# Mutating a nanobody against a Caldanaerobius JAMM protein

A phenylalanine projects from a helix of the target, and the starting nanobody gathers framework and CDR3 side chains around it. The target is the Caldanaerobius protein annotated as proteasome lid subunit RPN8/RPN11, which contains a Jab1/MPN metalloenzyme (JAMM) motif. All structures and binding outcomes here are computed predictions, not measurements.

Target sequence: MIRIKKRQLSQMLDQLQSEAPYEGCGILSGIDDVVMNVYPMTNGAHREDFFLMVPEEQFKVIKDIRKKGQKMLAVYHSHPTSRAYPSDKDIEMAHYEDIYYIIVSLKDGVDVRAYKIKGKQVKEEDIIVEEE

Starting nanobody: EVQLQASGGGFVQPGGSLRLSCAASGSNYEIKNAGWFRQAPGKEREFVSAIYNVYVTTSYYADSVKGRFTISRDNSKNTVYLQMNSLRAEDTATYYCAPVNYGLSLDDFDYWGQGTQVTVSS

Backbone model:
Amino acid sequence: MIRIKKRQLSQMLDQLQSEAPYEGCGILSGIDDVVMNVYPMTNGAHREDFFLMVPEEQFKVIKDIRKKGQKMLAVYHSHPTSRAYPSDKDIEMAHYEDIYYIIVSLKDGVDVRAYKIKGKQVKEEDIIVEEE
Amino acid sequence: EVQLQASGGGFVQPGGSLRLSCAASGSNYEIKNAGWFRQAPGKEREFVSAIYNVYVTTSYYADSVKGRFTISRDNSKNTVYLQMNSLRAEDTATYYCAPVNYGLSLDDFDYWGQGTQVTVSS
């Protein structure tokens, strides 16, 4: 399970909604599955059905996470017109088995789901939203 | 695990050119999206260039190399190249290549292989 504070979740959702109808994306970092930082990222693909993080921006974030002594906990992105489940392309691009893939559907309101992806297997994981 | 290997480094005078190659080692891995990074002694590793080949080909460059470096991909050879022109002393570094998909290998910079040394000196 991944633990996120209400304000961090709101920051993520505000960014993703502001980028619709394009897919938005970002990185969550922290320690022991506790989210400590939200890194909104630019979608370099500029598409409604796919995302790629801008490489220089992503590299700067990786360095900041390491400097803070944290780890990347999750990659998140939005599905403006589809459900909150990894597409075939999302599964193909998922190289990390030890992080969360958070998918936010904007199709019919906001639906936030977390997954781990190992090979072709997708397992839904719990999101715990904490107050301060 | 797939590891990309950088090659083609060497010694060159200022104003000279080199072409670096990035290929997969011992694998059927198809290189579609790759990035170039470099590290000079005593400095942090920095981004140089990246190529995404998804729907359309998109190339990115750090400001310090724009107009001098060109990244390209040759599908028939499964190789990504970095053409470095108008080289300067500040381009002296070890150059690395790595896959760039949902993200770089965020936790393991040290596993990007040995890299290839580029030395620009008069």

Numbering runs sequentially along each chain, not by an antibody scheme. That phenylalanine is target F59, met by binder framework residues F37, R45, F47 and W112 and by CDR3 residues L104 and F109. The same target helix carries P55, Q58, I62, K63 and R66. Elsewhere, CDR3 reaches target V75, M93, H95 and Y96, while CDR2 lies against target R47, F50 and L52.

Each variant is built on the best design so far, initially the starting nanobody. Its mutations are carried forward only if it is predicted to bind better.

## L106N and D107V

The L106N/D107V variant's predicted affinity for the target is maintained. In CDR3, L106 rests against target I62, whereas the polar asparagine only grazes target R66, Q70 and K71. Neither residue at binder position 107 makes a lasting contact. Binder Y102 also loses target D90, so these contacts appear dispensable here.

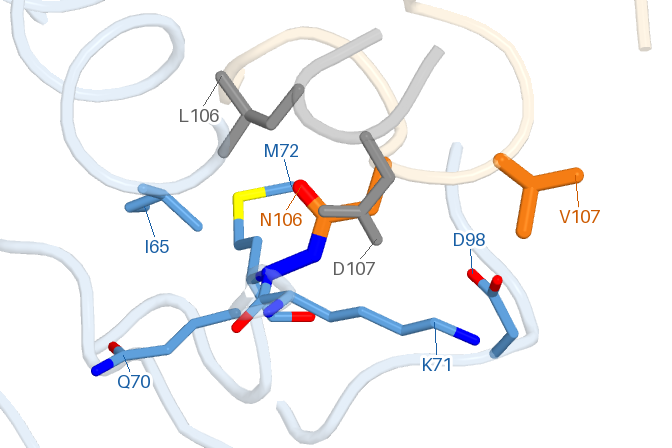
L106N and D107V near target I65, Q70, K71 and M72, with the old binder overlaid on the new pose; old side chains are gray, new ones orange and target residues blue. In every panel, a dashed line is a polar contact in that particular model; the discussion ignores those that don't recur across predictions.

## N101T and L106M

Under N101T and L106M, computed affinity holds steady. Threonine stays against target H95 but trades the hydrogen bond N101 makes there for a backbone bond with target Q58. Methionine, flexible and hydrophobic, keeps leucine's contact with target I62 and adds packing and a backbone hydrogen bond at R66. The additions bring no clear benefit.

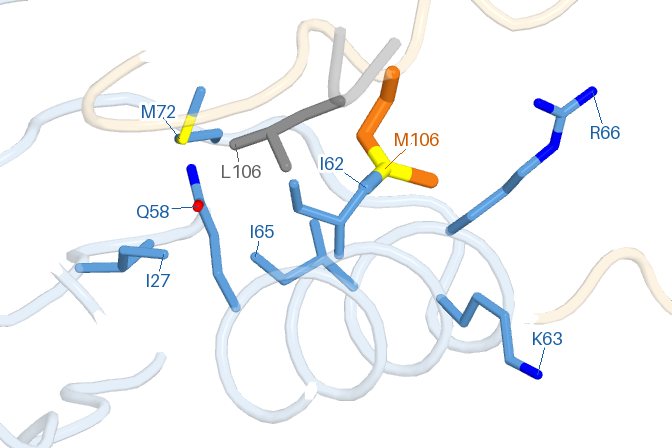
L106M beside target I62, I65 and R66.

## N101V and L104I

The N101V/L104I variant is predicted to leave the binder just as able to bind. Valine lacks asparagine's hydrogen-bonding amide and only brushes target H95 and Q58. Isoleucine, branched closer to the backbone than leucine, gives up packing on target F59 and I62 and forms a backbone hydrogen bond with Q58. The contacts do not explain why these losses are tolerated.

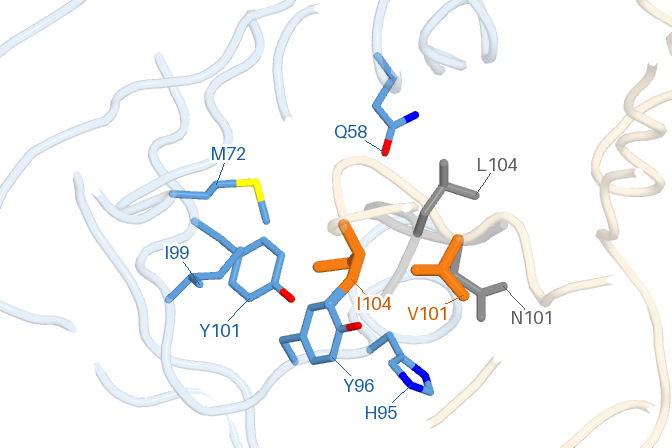
L104I and N101V near target Q58, H95 and Y96, with the old binder overlaid on the new pose.

## Y102F and F109G

With Y102F and F109G, the modelled binder holds the target much like the best design so far. Binder Y102 lies against target F51, V75, D90 and M93 and hydrogen bonds to D90; phenylalanine merely skims target Q58, M72 and Y96. Glycine removes the CDR3 ring that meets target F59 and R66. Binder L106 now reaches F59, perhaps compensating.

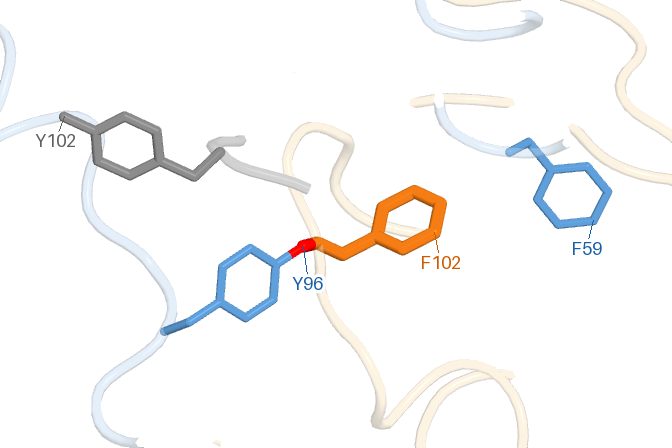
Y102F with target F59 and Y96, the old binder overlaid on the new pose.

## Y102V and G103L

Once Y102V and G103L are made, the binder is expected to grip about as tightly as before. Valine keeps target F51 and M93 and adds L52 and a backbone bond to Q58, but loses V75 and D90. Leucine retains glycine's backbone hydrogen bond to target Y96 while packing against M53, V75 and Y96. One CDR3 position may be taking over hydrophobic work from its neighbor.

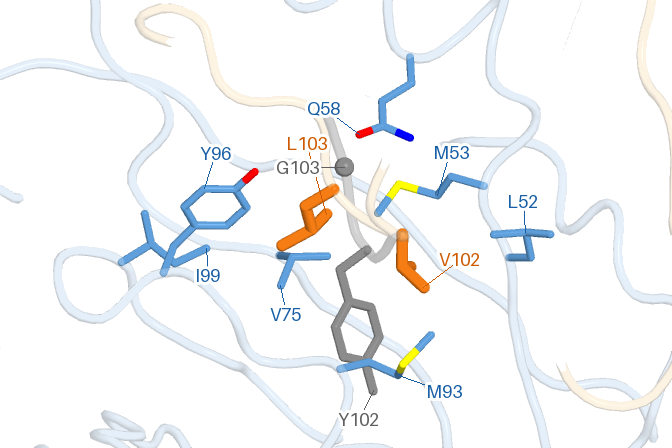
Y102V and G103L among target L52, M53, V75, M93 and Y96.

## N101R and L106P

For predicted binding, N101R with L106P is a probable wash. Arginine stays against target H95 without asparagine's hydrogen bond. Proline keeps leucine's contact with target I62, adds I65 and makes a backbone hydrogen bond with R66. This part of CDR3 seems to accept even a residue that restricts its backbone.

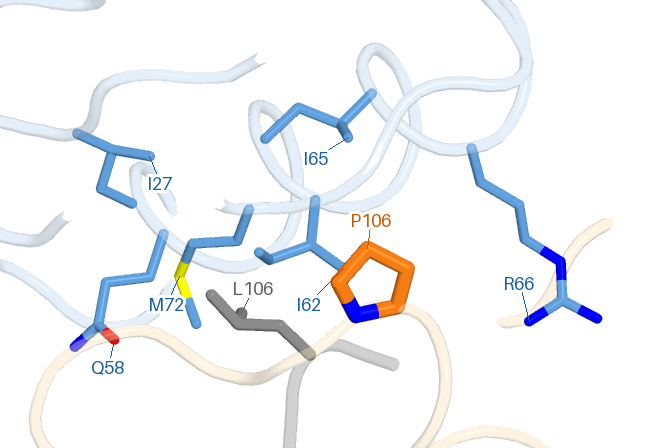
L106P beside target I62, I65 and R66.

## Y52D and Y55L

The Y52D/Y55L variant's computed affinity is essentially unchanged. In CDR2, the short aspartate keeps target L52 but loses tyrosine's contact with P55 and its hydrogen bond to the M53 backbone. Leucine keeps target F50 and lets go of R47. CDR3's hydrogen bonds to target H95 and D90 also disappear, suggesting that none of these polar links is decisive.

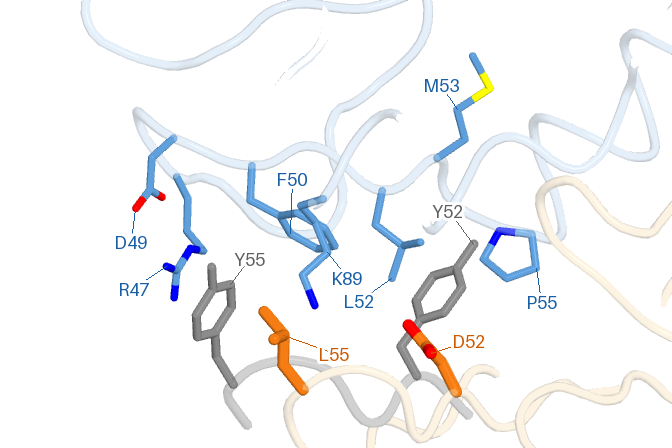
Y55L and Y52D near target R47, F50, L52 and P55.

## N101T and Y102F

Under N101T and Y102F, predicted affinity stays level. Threonine still leans on target H95, and this time phenylalanine keeps tyrosine's packing against target F51, V75 and M93. The side-chain hydrogen bonds to H95 and D90 are gone. Such bonds often add little because they replace bonds to water, which may be the case here.

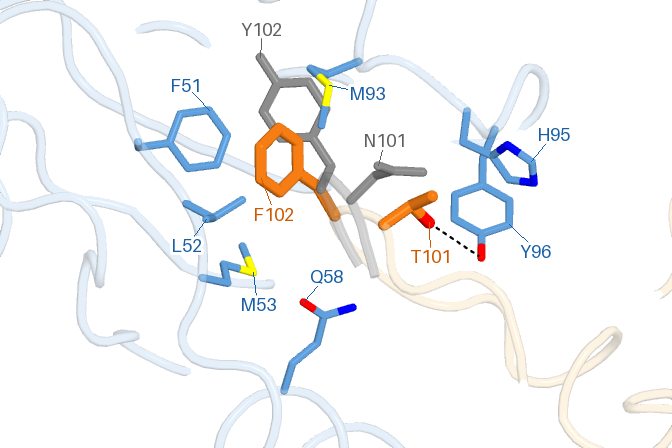
Y102F and N101T near target F51, M93 and H95.

## Y55K and L106F

The Y55K/L106F variant is modelled as no more or less able to bind. Lysine keeps tyrosine's contact with target F50 and forms a salt bridge with D49, but sits near the positive R47, so attraction and repulsion may cancel. Phenylalanine makes only glancing contact with target I62 and Y96, where leucine sits firmly on I62.

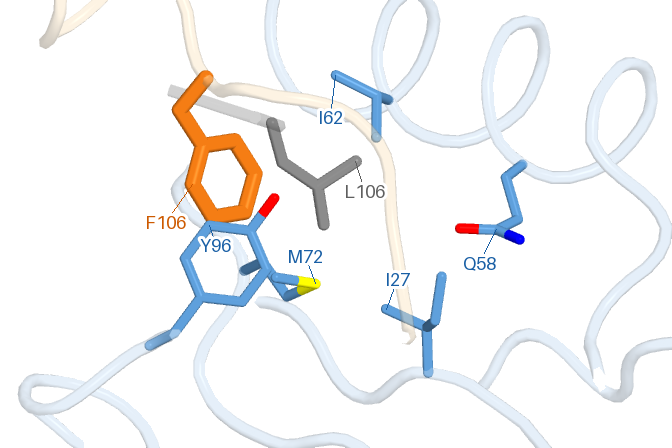
L106F near target I62, M72 and Y96.

## Y55S and L104A

With Y55S and L104A, the binder is predicted to bind just like the best design so far. Serine hardly reaches target R47 and F50, which tyrosine covers. Alanine gives up leucine's contacts with target F59 and I62, instead touching Y96 and making a backbone bond with Q58. Binder L106 again picks up F59, possibly cushioning the loss.

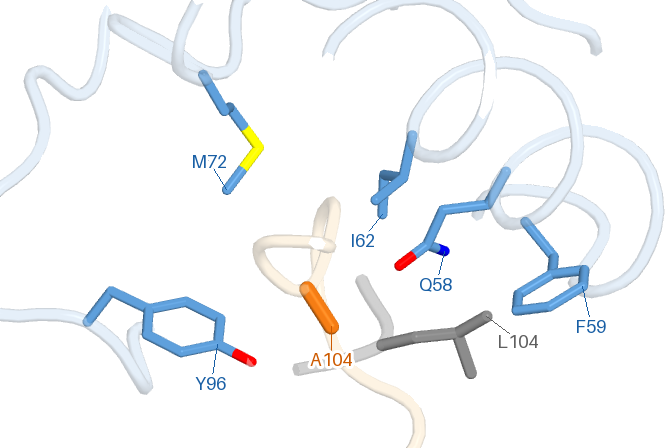
L104A near target Q58, F59, I62 and Y96.

## D107N and F109E

Once D107N and F109E are made, the modelled grip remains about the same. Asparagine packs against and hydrogen bonds to target Y96, where aspartate has no stable partner. Glutamate stays on target F59 and turns phenylalanine's contact with R66 into a salt bridge. Losses may offset this: binder L104 leaves target I62, and binder S105 loses its backbone bond to Y96.

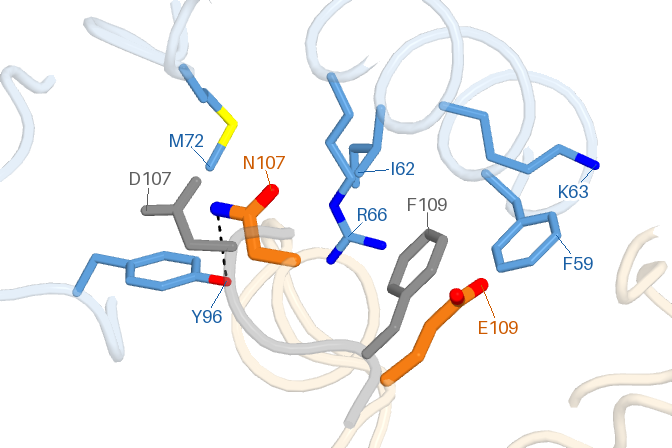
F109E and D107N near target F59, R66 and Y96.

## Y52H and Y102K

Y52H with Y102K is likely a draw in predicted affinity. Histidine preserves tyrosine's packing on target L52 and P55, though not the hydrogen bond to M53. The charged lysine abandons Y102's largely hydrophobic surroundings and only grazes target M93, while binder N101 loses target H95. The contacts do not account for the lack of a penalty.

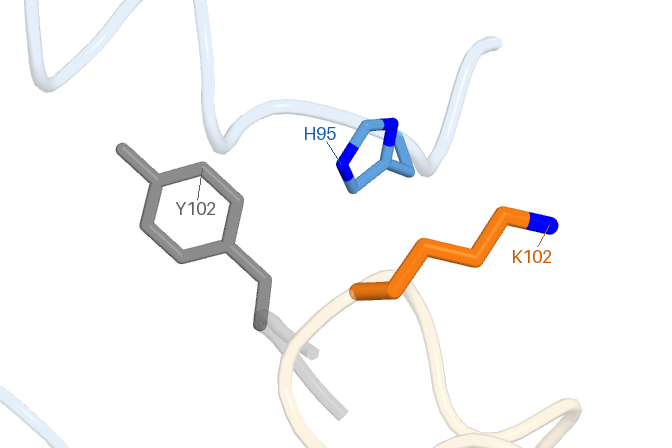
Y102K with target H95, the old binder overlaid on the new pose.

## V54N and G103I

The V54N/G103I variant's expected affinity is maintained. Asparagine drops valine's CDR2 contact with target F50. Isoleucine keeps glycine's backbone bond to target Y96, adds one to Q58 and packs against M72, V75 and Y96. Binder Y55 shifts from target R47 toward E92 and M93, and binder Y102 loses D90. Losses elsewhere may mask any gain from the new packing.

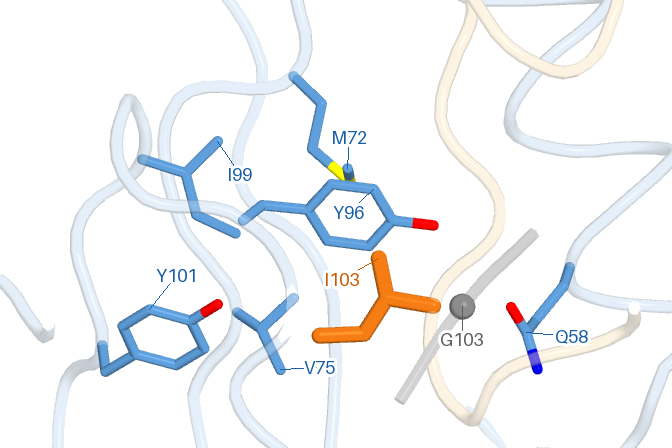
G103I among target Q58, M72, V75 and Y96.

## V56E and L104R

Under V56E and L104R, predicted affinity goes up. Neither valine nor glutamate at this CDR2 position holds a steady contact. Arginine leaves leucine's place on target F59 and I62 and lies against Y96, an aromatic partner that can suit its flat, charged tip. Binder Y102 gains target M53 but loses D90.

These contacts do not clearly explain the gain, and neither mutation can be credited alone. Both are carried forward into the new best design so far.

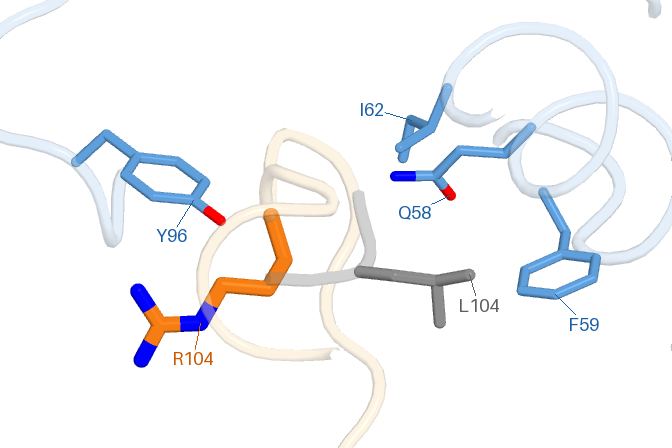
L104R near target Q58, F59, I62 and Y96.

## G103I and R104F

The G103I/R104F variant is predicted to leave the binder far better able to bind. G103 only brushes target Q58, M72 and Y96; isoleucine packs against M53, M72, V75 and Y96, with a backbone hydrogen bond to Y96. Phenylalanine swaps arginine's contact with Y96 for target P55, Q58, F59 and I62, and makes a backbone bond with Q58. In the framework, binder D63 gains a backbone bond with target E56.

The adjacent side chains plausibly work together, burying hydrophobic surface on both the strands and the helix. G103I brought no net gain alongside V54N, and phenylalanine at 104 is not tested separately, so the credit belongs to the pair. Both mutations are kept.

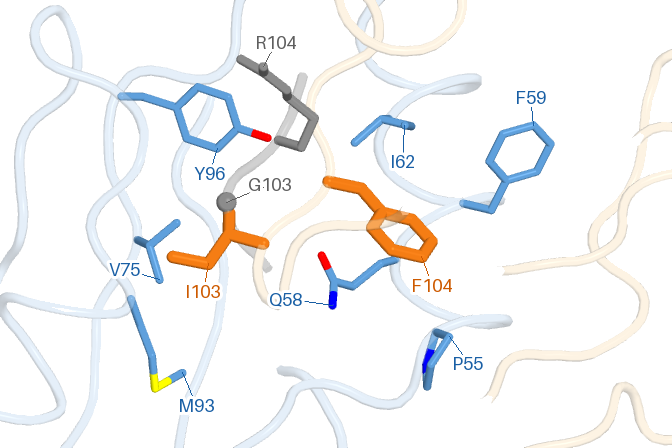
G103I and R104F among target P55, Q58, F59, I62, V75 and Y96.

## N101Y and L106N

With N101Y and L106N, the modelled binder holds the target far more loosely than the best design so far. Tyrosine stays on target H95 but loses the hydrogen bond that N101 now makes with target Y96. Asparagine replaces leucine's packing on target I62 and R66 with just a backbone bond to R66.

L106N was tolerated in the starting design alongside D107V. Either the bulky tyrosine is responsible or the remodelled loop depends more on these flanking positions. Neither mutation is kept.

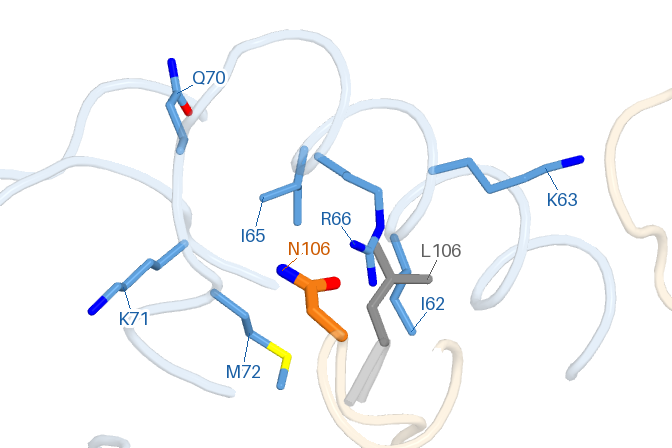
L106N near target I62, I65 and R66.

## F104Y and D108R

Once F104Y and D108R are made, the binder is expected to grip far more loosely than the best design so far. Tyrosine makes backbone bonds with target Q58 and Y96 but loses phenylalanine's packing along P55, Q58, F59 and I62. Arginine hardly touches target Y96, to which D108 hydrogen bonds, and binder N101 loses its bond to Y96 too.

The added hydroxyl may fit poorly against the helix, or the charge reversal may unsettle CDR3; this variant cannot separate the two. Both mutations are discarded.

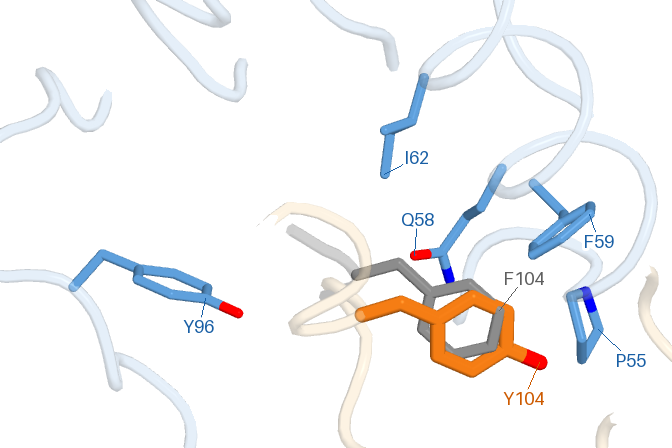
F104Y near target P55, Q58, F59, I62 and Y96.

## What this target wants from a binder

The best design overall carries V56E, G103I and L104F, the last reached by way of arginine. It is predicted to bind far better than the starting nanobody, with a confidently modelled interface.

Final nanobody: EVQLQASGGGFVQPGGSLRLSCAASGSNYEIKNAGWFRQAPGKEREFVSAIYNVYETTSYYADSVKGRFTISRDNSKNTVYLQMNSLRAEDTATYYCAPVNYIFSLDDFDYWGQGTQVTVSS

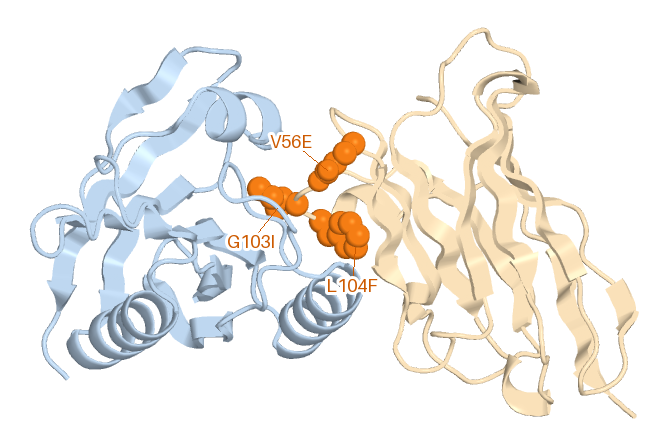
The whole final complex, with the target pale blue, the binder pale orange and the side chains that differ from the start as orange spheres.

The predictions favor a hydrophobic pair in CDR3: a branched aliphatic side chain at binder 103 against target M53, M72, V75 and Y96, and a nonpolar aromatic ring at 104 against target P55, Q58, F59 and I62. Binder F37, R45, F47 and F109 complete the cover over target F59, and L106 sits on target I62 and R66.

Around this core, the favored design uses compact polar residues, binder N101 and D108, to hydrogen bond to target Y96. Its acidic residues meet the target's positive charges: binder E44 with K63 and K67, binder E56 with R47, and binder D110 with R66. The individual value of these salt bridges is untested.

Changes at binder 52, 55 and 102 made little predicted difference in the starting design, though that tolerance may not carry over. With the hydrophobic pair in place, the predictions argue against N101Y with L106N and against F104Y with D108R, both of which trade away packing on the target's helix and side-chain hydrogen bonding to its Y96.